A proline flanked by basic residues, in a strand of the bacterial DNA-binding protein HU-beta, was the landmark of the site examined here. From this strand the site extended across a cluster of phenylalanines to the target's helices. The binder was a 72-residue miniprotein of two helices, the second of which made most of the initial contacts.

Target sequence: MKKGELIAEFAKRTEMSGAAAGDAVNTIIEIITERLKKGDTVGITGFGTFSVTKRAARKGRNPATGEVIKIAASKSPRFSAGATLKAAVNPTKKK

Starting binder sequence: SAAKEALEIYEKADERFDAAIDKVVDKFDKVANEGGSEEDEEAVLREFAEDVFVAMMGAAIEVLIAYERHHQ

Here is the predicted structure of the unmutated complex.
Amino acid sequence: MKKGELIAEFAKRTEMSGAAAGDAVNTIIEIITERLKKGDTVGITGFGTFSVTKRAARKGRNPATGEVIKIAASKSPRFSAGATLKAAVNPTKKK
Amino acid sequence: SAAKEALEIYEKADERFDAAIDKVVDKFDKVANEGGSEEDEEAVLREFAEDVFVAMMGAAIEVLIAYERHHQ
């Protein structure tokens, strides 16, 4: 399902205009973005969790040379699907 | 059946999700490593949030529609 189709379905089910539904969907995305920018998590029960893993600046050691190196701080966005979303395919999950 | 269709929808969404995640994480790492602006980082995070939310929420809605169509 593409973004436009999601917006249309939301508008239909809530009986709002397409423009208002689009604004609502975009606002949800913006809220998630703002929280991730702050390094917070966004957990949605039944859906999953958006998060950012922060790796602080640190000193490491090159195992080949023993030289101390400075490892820059970094951030990595993550999403983890919730158990309910994953369970949608549970009866046929193999291995 | 509705359960079989739901599995196919989820598997396709999972493949799209993995591809979208890899692409966005690569962009974010590049921006972070090259000292990009806060605006550049926010744009990548927005793309991440949008792509993941639409892919996974869209799949959930498609599964619900499939169950509504096939059930009863």

All structures and binding outcomes were computed, and none was measured. Each mutant carried substitutions in the template, meaning the best binder obtained up to that point.

## Leu45 and Phe53

The predicted effect of leucine 45 to lysine with phenylalanine 53 to leucine on binding was severely detrimental. In the template's second helix, Leu45 lay against the target's Leu36, Lys37 and Pro77, and Phe53 against its Ile28. The mutant could not be placed reliably on the target. A charge in a largely nonpolar patch or the loss of an aromatic ring could each have contributed.

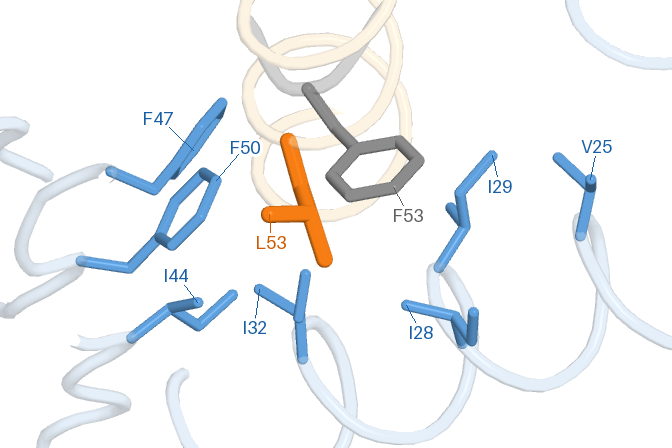
Phenylalanine 53 to leucine, overlaid on the template's pose, with the old side chain gray, the new one orange, and target residues including Ile28, Ile29 and Ile32 blue. These views use one predicted model apiece and draw its polar contacts as dashes; the text goes by what most predictions agree on, which may be fewer bonds.

## Arg46 and Met56

With arginine 46 to valine and methionine 56 to phenylalanine, the binder's modelled grip loosened. Arg46 had formed a salt bridge with the target's Glu30 and touched Thr33, while Met56 had fitted among its Phe47, Phe79 and Leu85. No dependable complex emerged, so the lost charge pair and a rigid ring replacing a flexible chain remained only possible explanations.

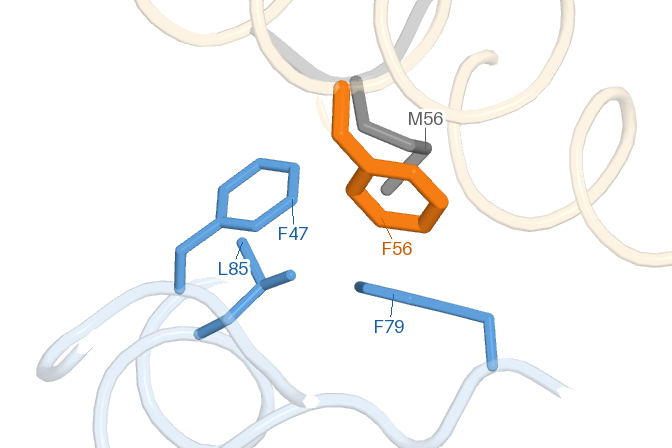
Methionine 56 to phenylalanine beside target Phe47, Phe79 and Leu85.

## Val25

Carrying valine 25 to aspartate, the mutant was predicted to bind more strongly than the template. In the first helix, valine had only grazed the target's Ser76 and Pro77, whereas aspartate hydrogen-bonded to Ser76 and formed a salt bridge with Arg78. A carboxylate apparently suited this basic strand, although the binder's Phe48 lost contact with target Leu36 and Phe79. Asp25 was carried forward.

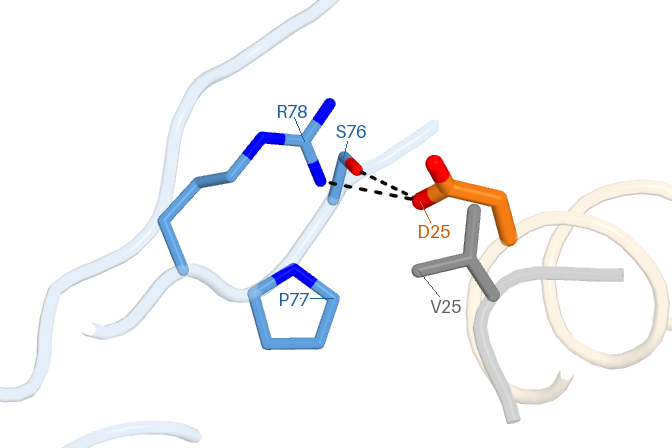
Valine 25 to aspartate beside target Ser76, Pro77 and Arg78.

## Phe48 and Met56

When binding was computed for phenylalanine 48 to isoleucine with methionine 56 to phenylalanine, the result was a large loss. Phe48 had rested on the target's Pro77 and Arg78, and Met56 on its Phe47, Phe79 and Leu85, but the mutant had no credible bound arrangement. Isoleucine lacks the flat face that aromatic rings present to proline, though its effect could not be separated from that of Phe56.

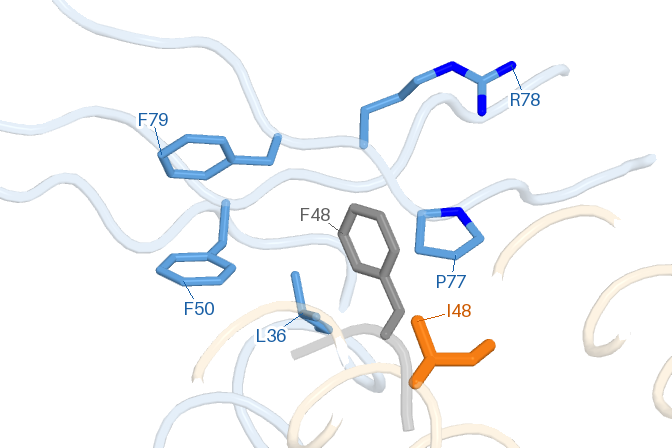
Phenylalanine 48 to isoleucine near target Phe50, Pro77 and Arg78.

## Arg16 and Glu62

After arginine 16 to threonine and glutamate 62 to proline, the interface was predicted to be less stable. Both original residues hydrogen-bonded to the backbone of the target's Met1, and neither replacement kept a steady contact. Proline may also have distorted the second helix, since it lacks the amide hydrogen needed for helical bonding.

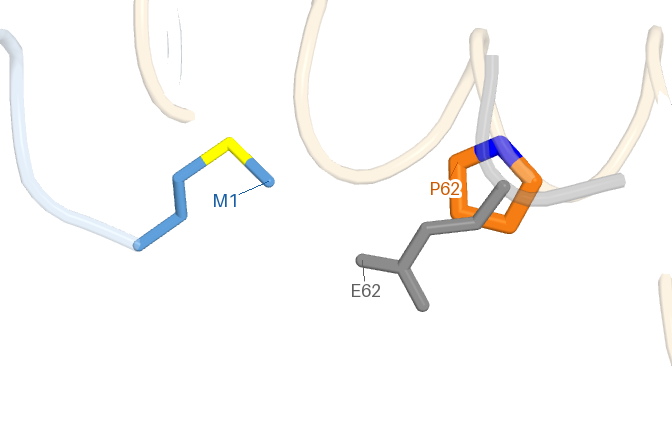
Glutamate 62 to proline beside target Met1.

## Val24

The computed effect of valine 24 to alanine on binding was favorable. Both side chains touched the target's Pro77, and the differences lay elsewhere. The binder's Phe53, Val54 and Ala60 gained contacts with target Ile32, Leu6 and Phe47, respectively, while others lapsed, including that of binder Leu45 with Pro77. The smaller residue may have let the helices settle differently against the target. Ala24 entered the template.

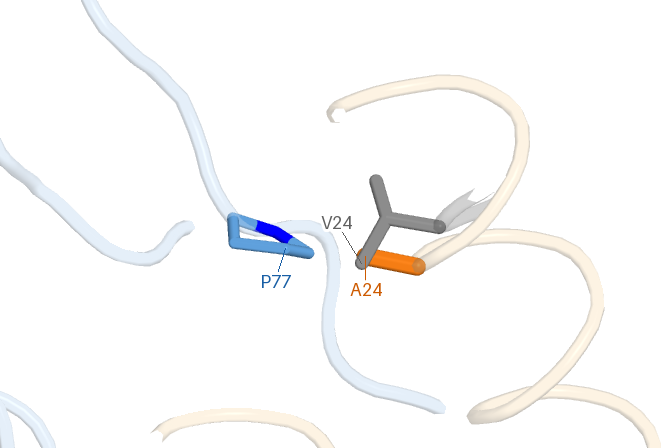
Valine 24 to alanine against target Pro77.

## Met57

With methionine 57 to glutamine, the predicted grip on the target weakened. Methionine had lain against the target's Leu6, and glutamine reached both Leu6 and Phe47. A polar amide was probably a poor partner for these nonpolar side chains despite touching them, and the binder's Phe53 and Ala60 also lost their new contacts.

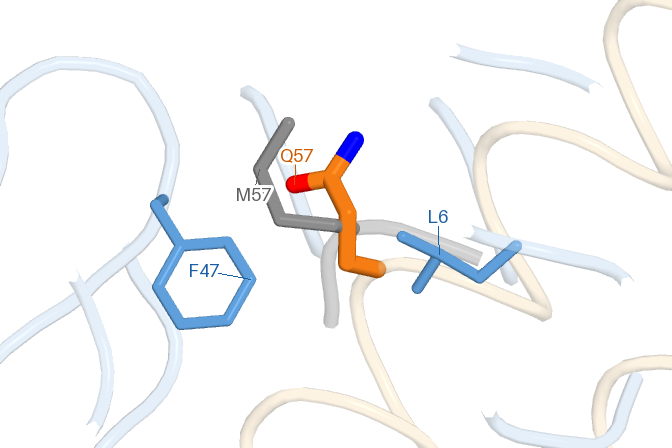
Methionine 57 to glutamine beside target Leu6 and Phe47.

## Asp18 and Ala49

Carrying aspartate 18 to glutamate and alanine 49 to tyrosine, the mutant was expected to bind far more weakly than the template. Asp18 had made no consistent contact, whereas Ala49 sat directly on the target's Ile32. Crowding by tyrosine in a space occupied by a methyl group was a reasonable inference, but the substitutions were not separated and the mutant's placement was uncertain.

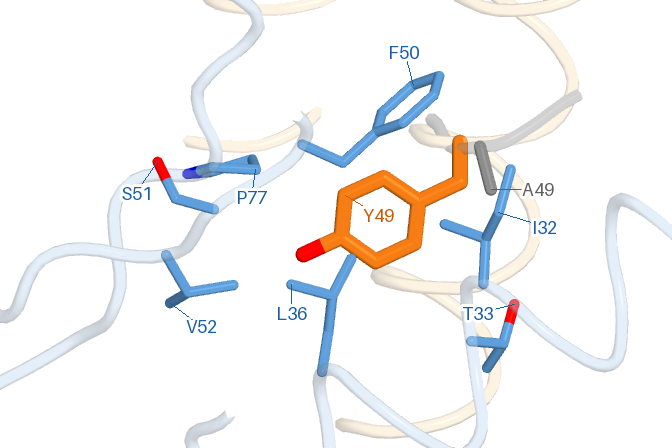
Alanine 49 to tyrosine near target Ile32, Thr33, Leu36 and Phe50.

## Leu45

For leucine 45 to alanine, the calculation of binding returned a large loss. Leucine had reached the target's Leu36 and Lys37, while alanine merely brushed Thr33. This single substitution suggested that the site depended on a nonpolar side chain long enough to span the gap to the target helix.

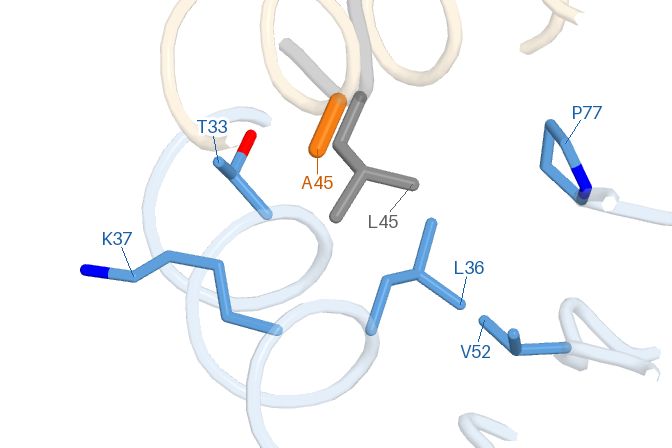
Leucine 45 to alanine near target Thr33, Leu36 and Lys37.

## Phe28 and Ala60

After phenylalanine 28 to methionine and alanine 60 to methionine, the modelled interface was more stable. Met28 kept contact with the target's Lys75 but not Pro77, and Met60 reached target Leu85 as well as Phe47. The binder's Asp25 and Asn33 also gained hydrogen bonds to target Arg55 and Ala72, respectively. Fuller nonpolar packing or a closer approach to the strands could have been responsible, and both substitutions were retained.

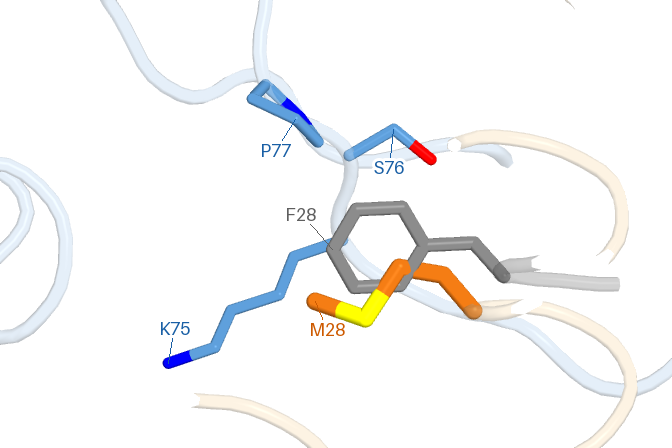
Phenylalanine 28 to methionine beside target Lys75, Ser76 and Pro77.

## Val54

With valine 54 to glutamate, the computed grip neither tightened nor loosened. Glutamate preserved valine's packing against the target's Lys2 and Lys3 and added a hydrogen bond to the Lys3 backbone. The cost of drawing a carboxylate out of water may have offset that bond, and the template kept valine.

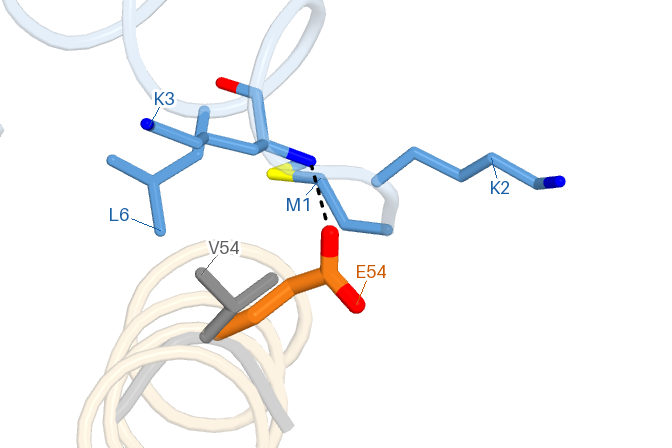
Valine 54 to glutamate near target Lys2, Lys3 and Leu6.

## Leu7 and Phe17

Carrying leucine 7 to phenylalanine and phenylalanine 17 to valine, the mutant was predicted to be a stronger binder than the template. Position 7, early in the first helix, shifted from the target's Pro91 to Asn90, while Val17 touched target Phe79 as its predecessor had. These contacts did not explain the gain. Both substitutions were carried forward.

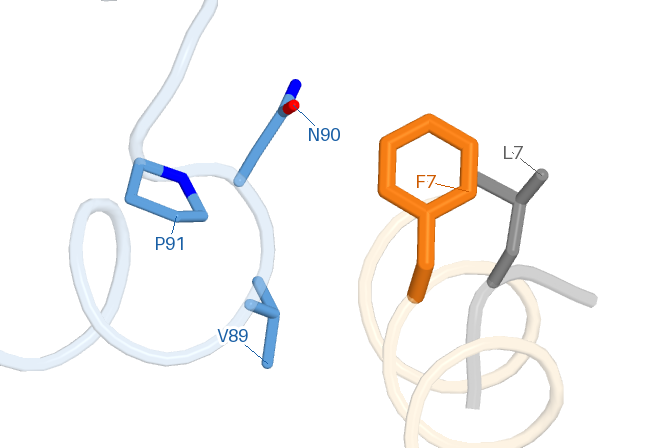
Leucine 7 to phenylalanine beside target Val89, Asn90 and Pro91.

## Phe48 and Phe53

Binding was modelled for phenylalanine 48 to histidine with phenylalanine 53 to alanine, and it fell far below that of the template. His48 stayed on the target's Pro77 and Arg78 and hydrogen-bonded to the Arg78 backbone, but no longer reached Phe50. Ala53 scarcely touched the target, where Phe53 had covered its Ile28 and Ile29. The new bond apparently could not compensate for the combined loss of hydrophobic packing.

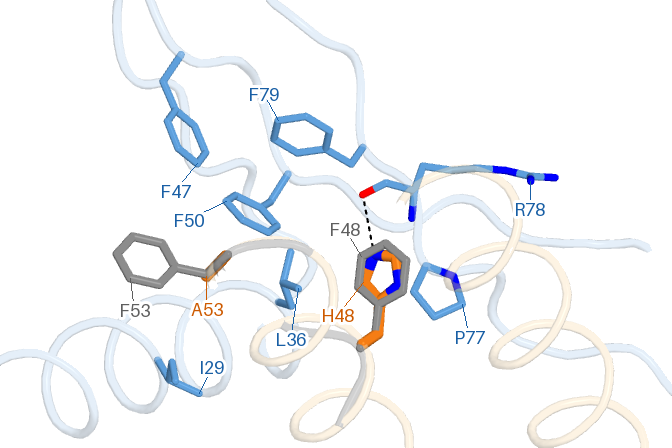
Phenylalanine 48 to histidine and phenylalanine 53 to alanine near target Ile29, Phe50, Pro77 and Arg78.

## Val54 and Gly58

After valine 54 to tryptophan and glycine 58 to asparagine, the interface was expected to be less stable. Trp54 exchanged the target's Lys2 for Leu6 while keeping Lys3, and Asn58 met Leu6, which glycine had hardly reached. The binder's Arg16 lost its hydrogen bond to target Met1, and Glu62 its packing there, suggesting that the added bulk displaced the target's amino terminus.

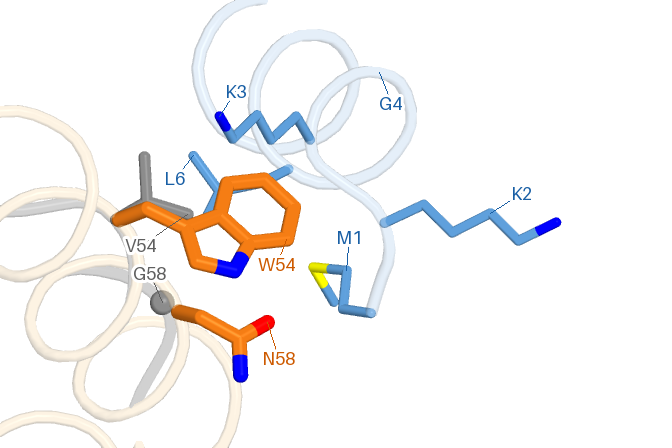
Valine 54 to tryptophan and glycine 58 to asparagine near target Met1, Lys2, Lys3 and Leu6.

## Asp29 and Leu64

The predicted effect of aspartate 29 to serine with leucine 64 to lysine was neutral. Serine gave up salt bridges to the target's Arg55 and Arg58 and a hydrogen bond to Ser74, and the binder's Asp25 lost its links to target Arg55 and Ser76. Lys64 placed a like charge beside target Arg13, where leucine had packed. The contacts did not account for this tolerance, and the template was unchanged.

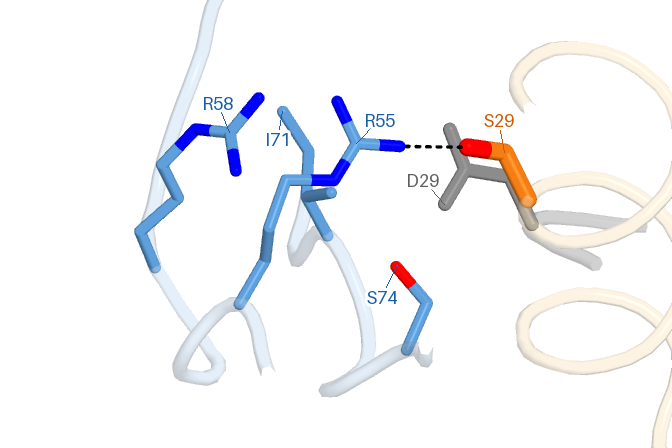
Aspartate 29 to serine near target Arg55, Arg58 and Ser74.

## Tyr10 and Glu50

With tyrosine 10 to phenylalanine and glutamate 50 to glutamine, the modelled grip stayed about the same. Phe10 still lay on the target's Leu85 and Val89, so the hydroxyl appeared dispensable. Gln50 kept the packing against target Lys3 and Ile29, with a hydrogen bond to Lys3 replacing the salt bridge. Neither substitution was retained.

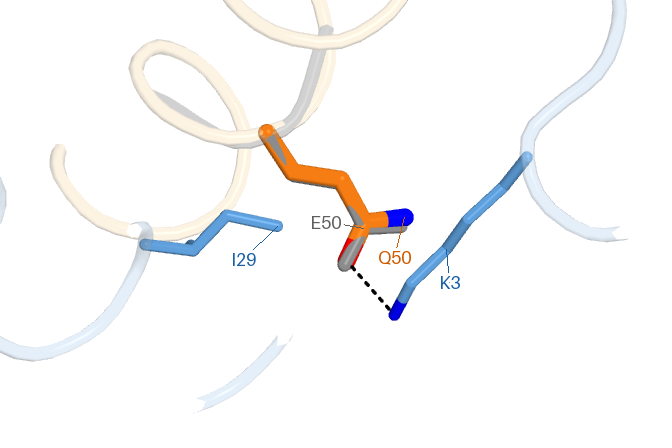
Glutamate 50 to glutamine beside target Lys3 and Ile29.

## Arg16 and Glu42

Carrying arginine 16 to histidine and glutamate 42 to alanine, the mutant was predicted to bind much like the template, which was kept. His16 lost the hydrogen bond to the target's Met1, and Ala42 touched target Lys37 without the former salt bridge. This tolerance at position 16 suggested, without proving, that Pro62 had been the greater burden in the earlier pairing with Thr16.

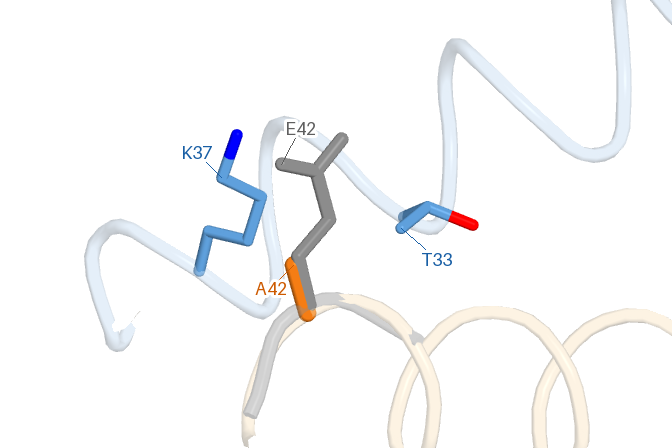
Glutamate 42 to alanine beside target Thr33 and Lys37.

## Gly58

For glycine 58 to phenylalanine, computed binding showed a loss relative to the template. Glycine had only skimmed the target's Met1 and Leu6, whereas the ring pressed against Met1 and Glu5. The binder's Ile61 and Glu62 both lost their hold on Met1. As in the mutant containing Asn58, filling this space seemed to disturb neighboring contacts.

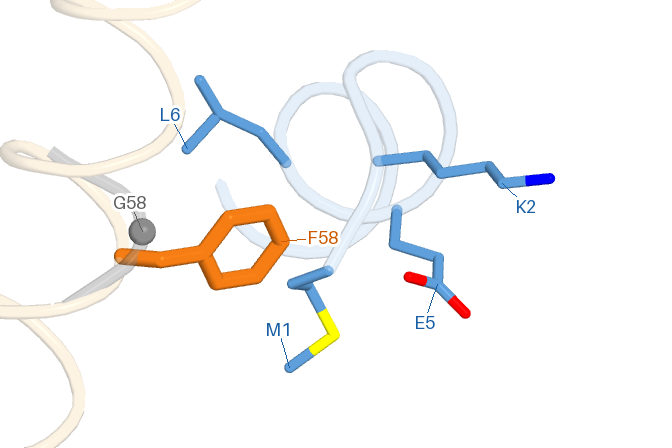
Glycine 58 to phenylalanine near target Met1, Glu5 and Leu6.

## Ile61

After isoleucine 61 to leucine, the interface was predicted to be about as stable as before. Both isomers packed against the target's Met1 and Glu9, suggesting that the position of the branch mattered little. Isoleucine remained in the template.

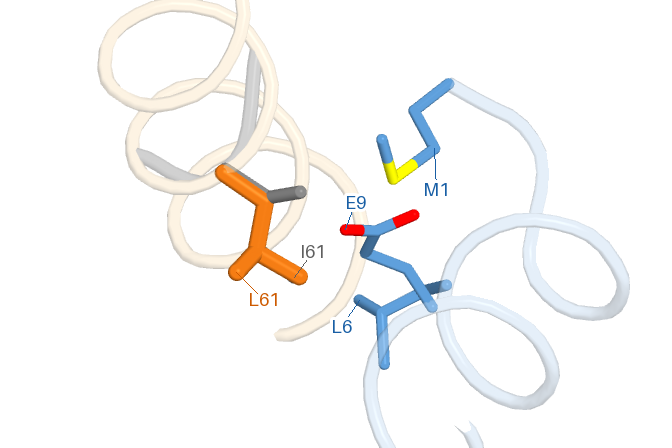
Isoleucine 61 to leucine near target Met1, Leu6 and Glu9.

## The preferred binder

The best design combined Phe7, Val17, Ala24, Asp25, Met28 and Met60. It was predicted to bind far better than the starting design, and its interface was modelled with confidence.

Final binder sequence: SAAKEAFEIYEKADERVDAAIDKADDKMDKVANEGGSEEDEEAVLREFAEDVFVAMMGAMIEVLIAYERHHQ

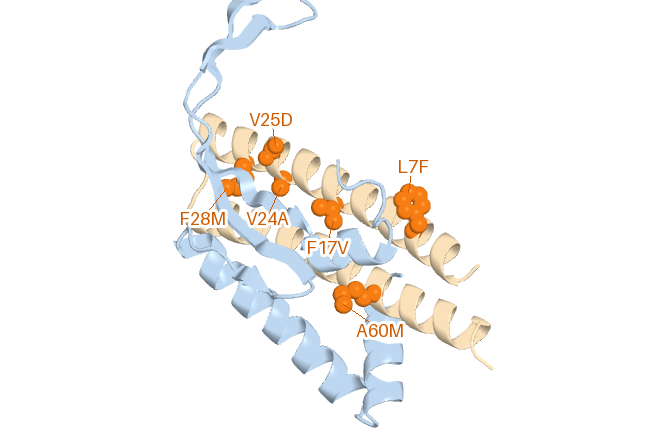
The final complex, with the target pale blue, the binder pale orange, and side chains differing from the start as orange spheres.

Overall, the predictions favored a hydrophobic face on the binder's second helix. The clearest case was Leu45, against target Leu36 and Lys37, and methionine was preferred to glutamine at position 57, against target Leu6. Paired substitutions gave less direct support to aromatic rings at 48 and 53, a small residue at 49, and flexible methionines at 56 and 60 beside target Phe47. On the first helix, the predictions favored alanine at 24, against target Pro77, and aspartate at 25, within reach of target Arg78. Phe7, Val17 and Met28 were supported only as members of pairs.

Salt bridges from binder positions 29, 42 and 50 appeared replaceable. The models chiefly disfavored shrinking the central nonpolar side chains or making them polar, along with changes that crowded the target's Met1, near which they preferred a binder that kept glycine at 58 and, less certainly, avoided proline at 62.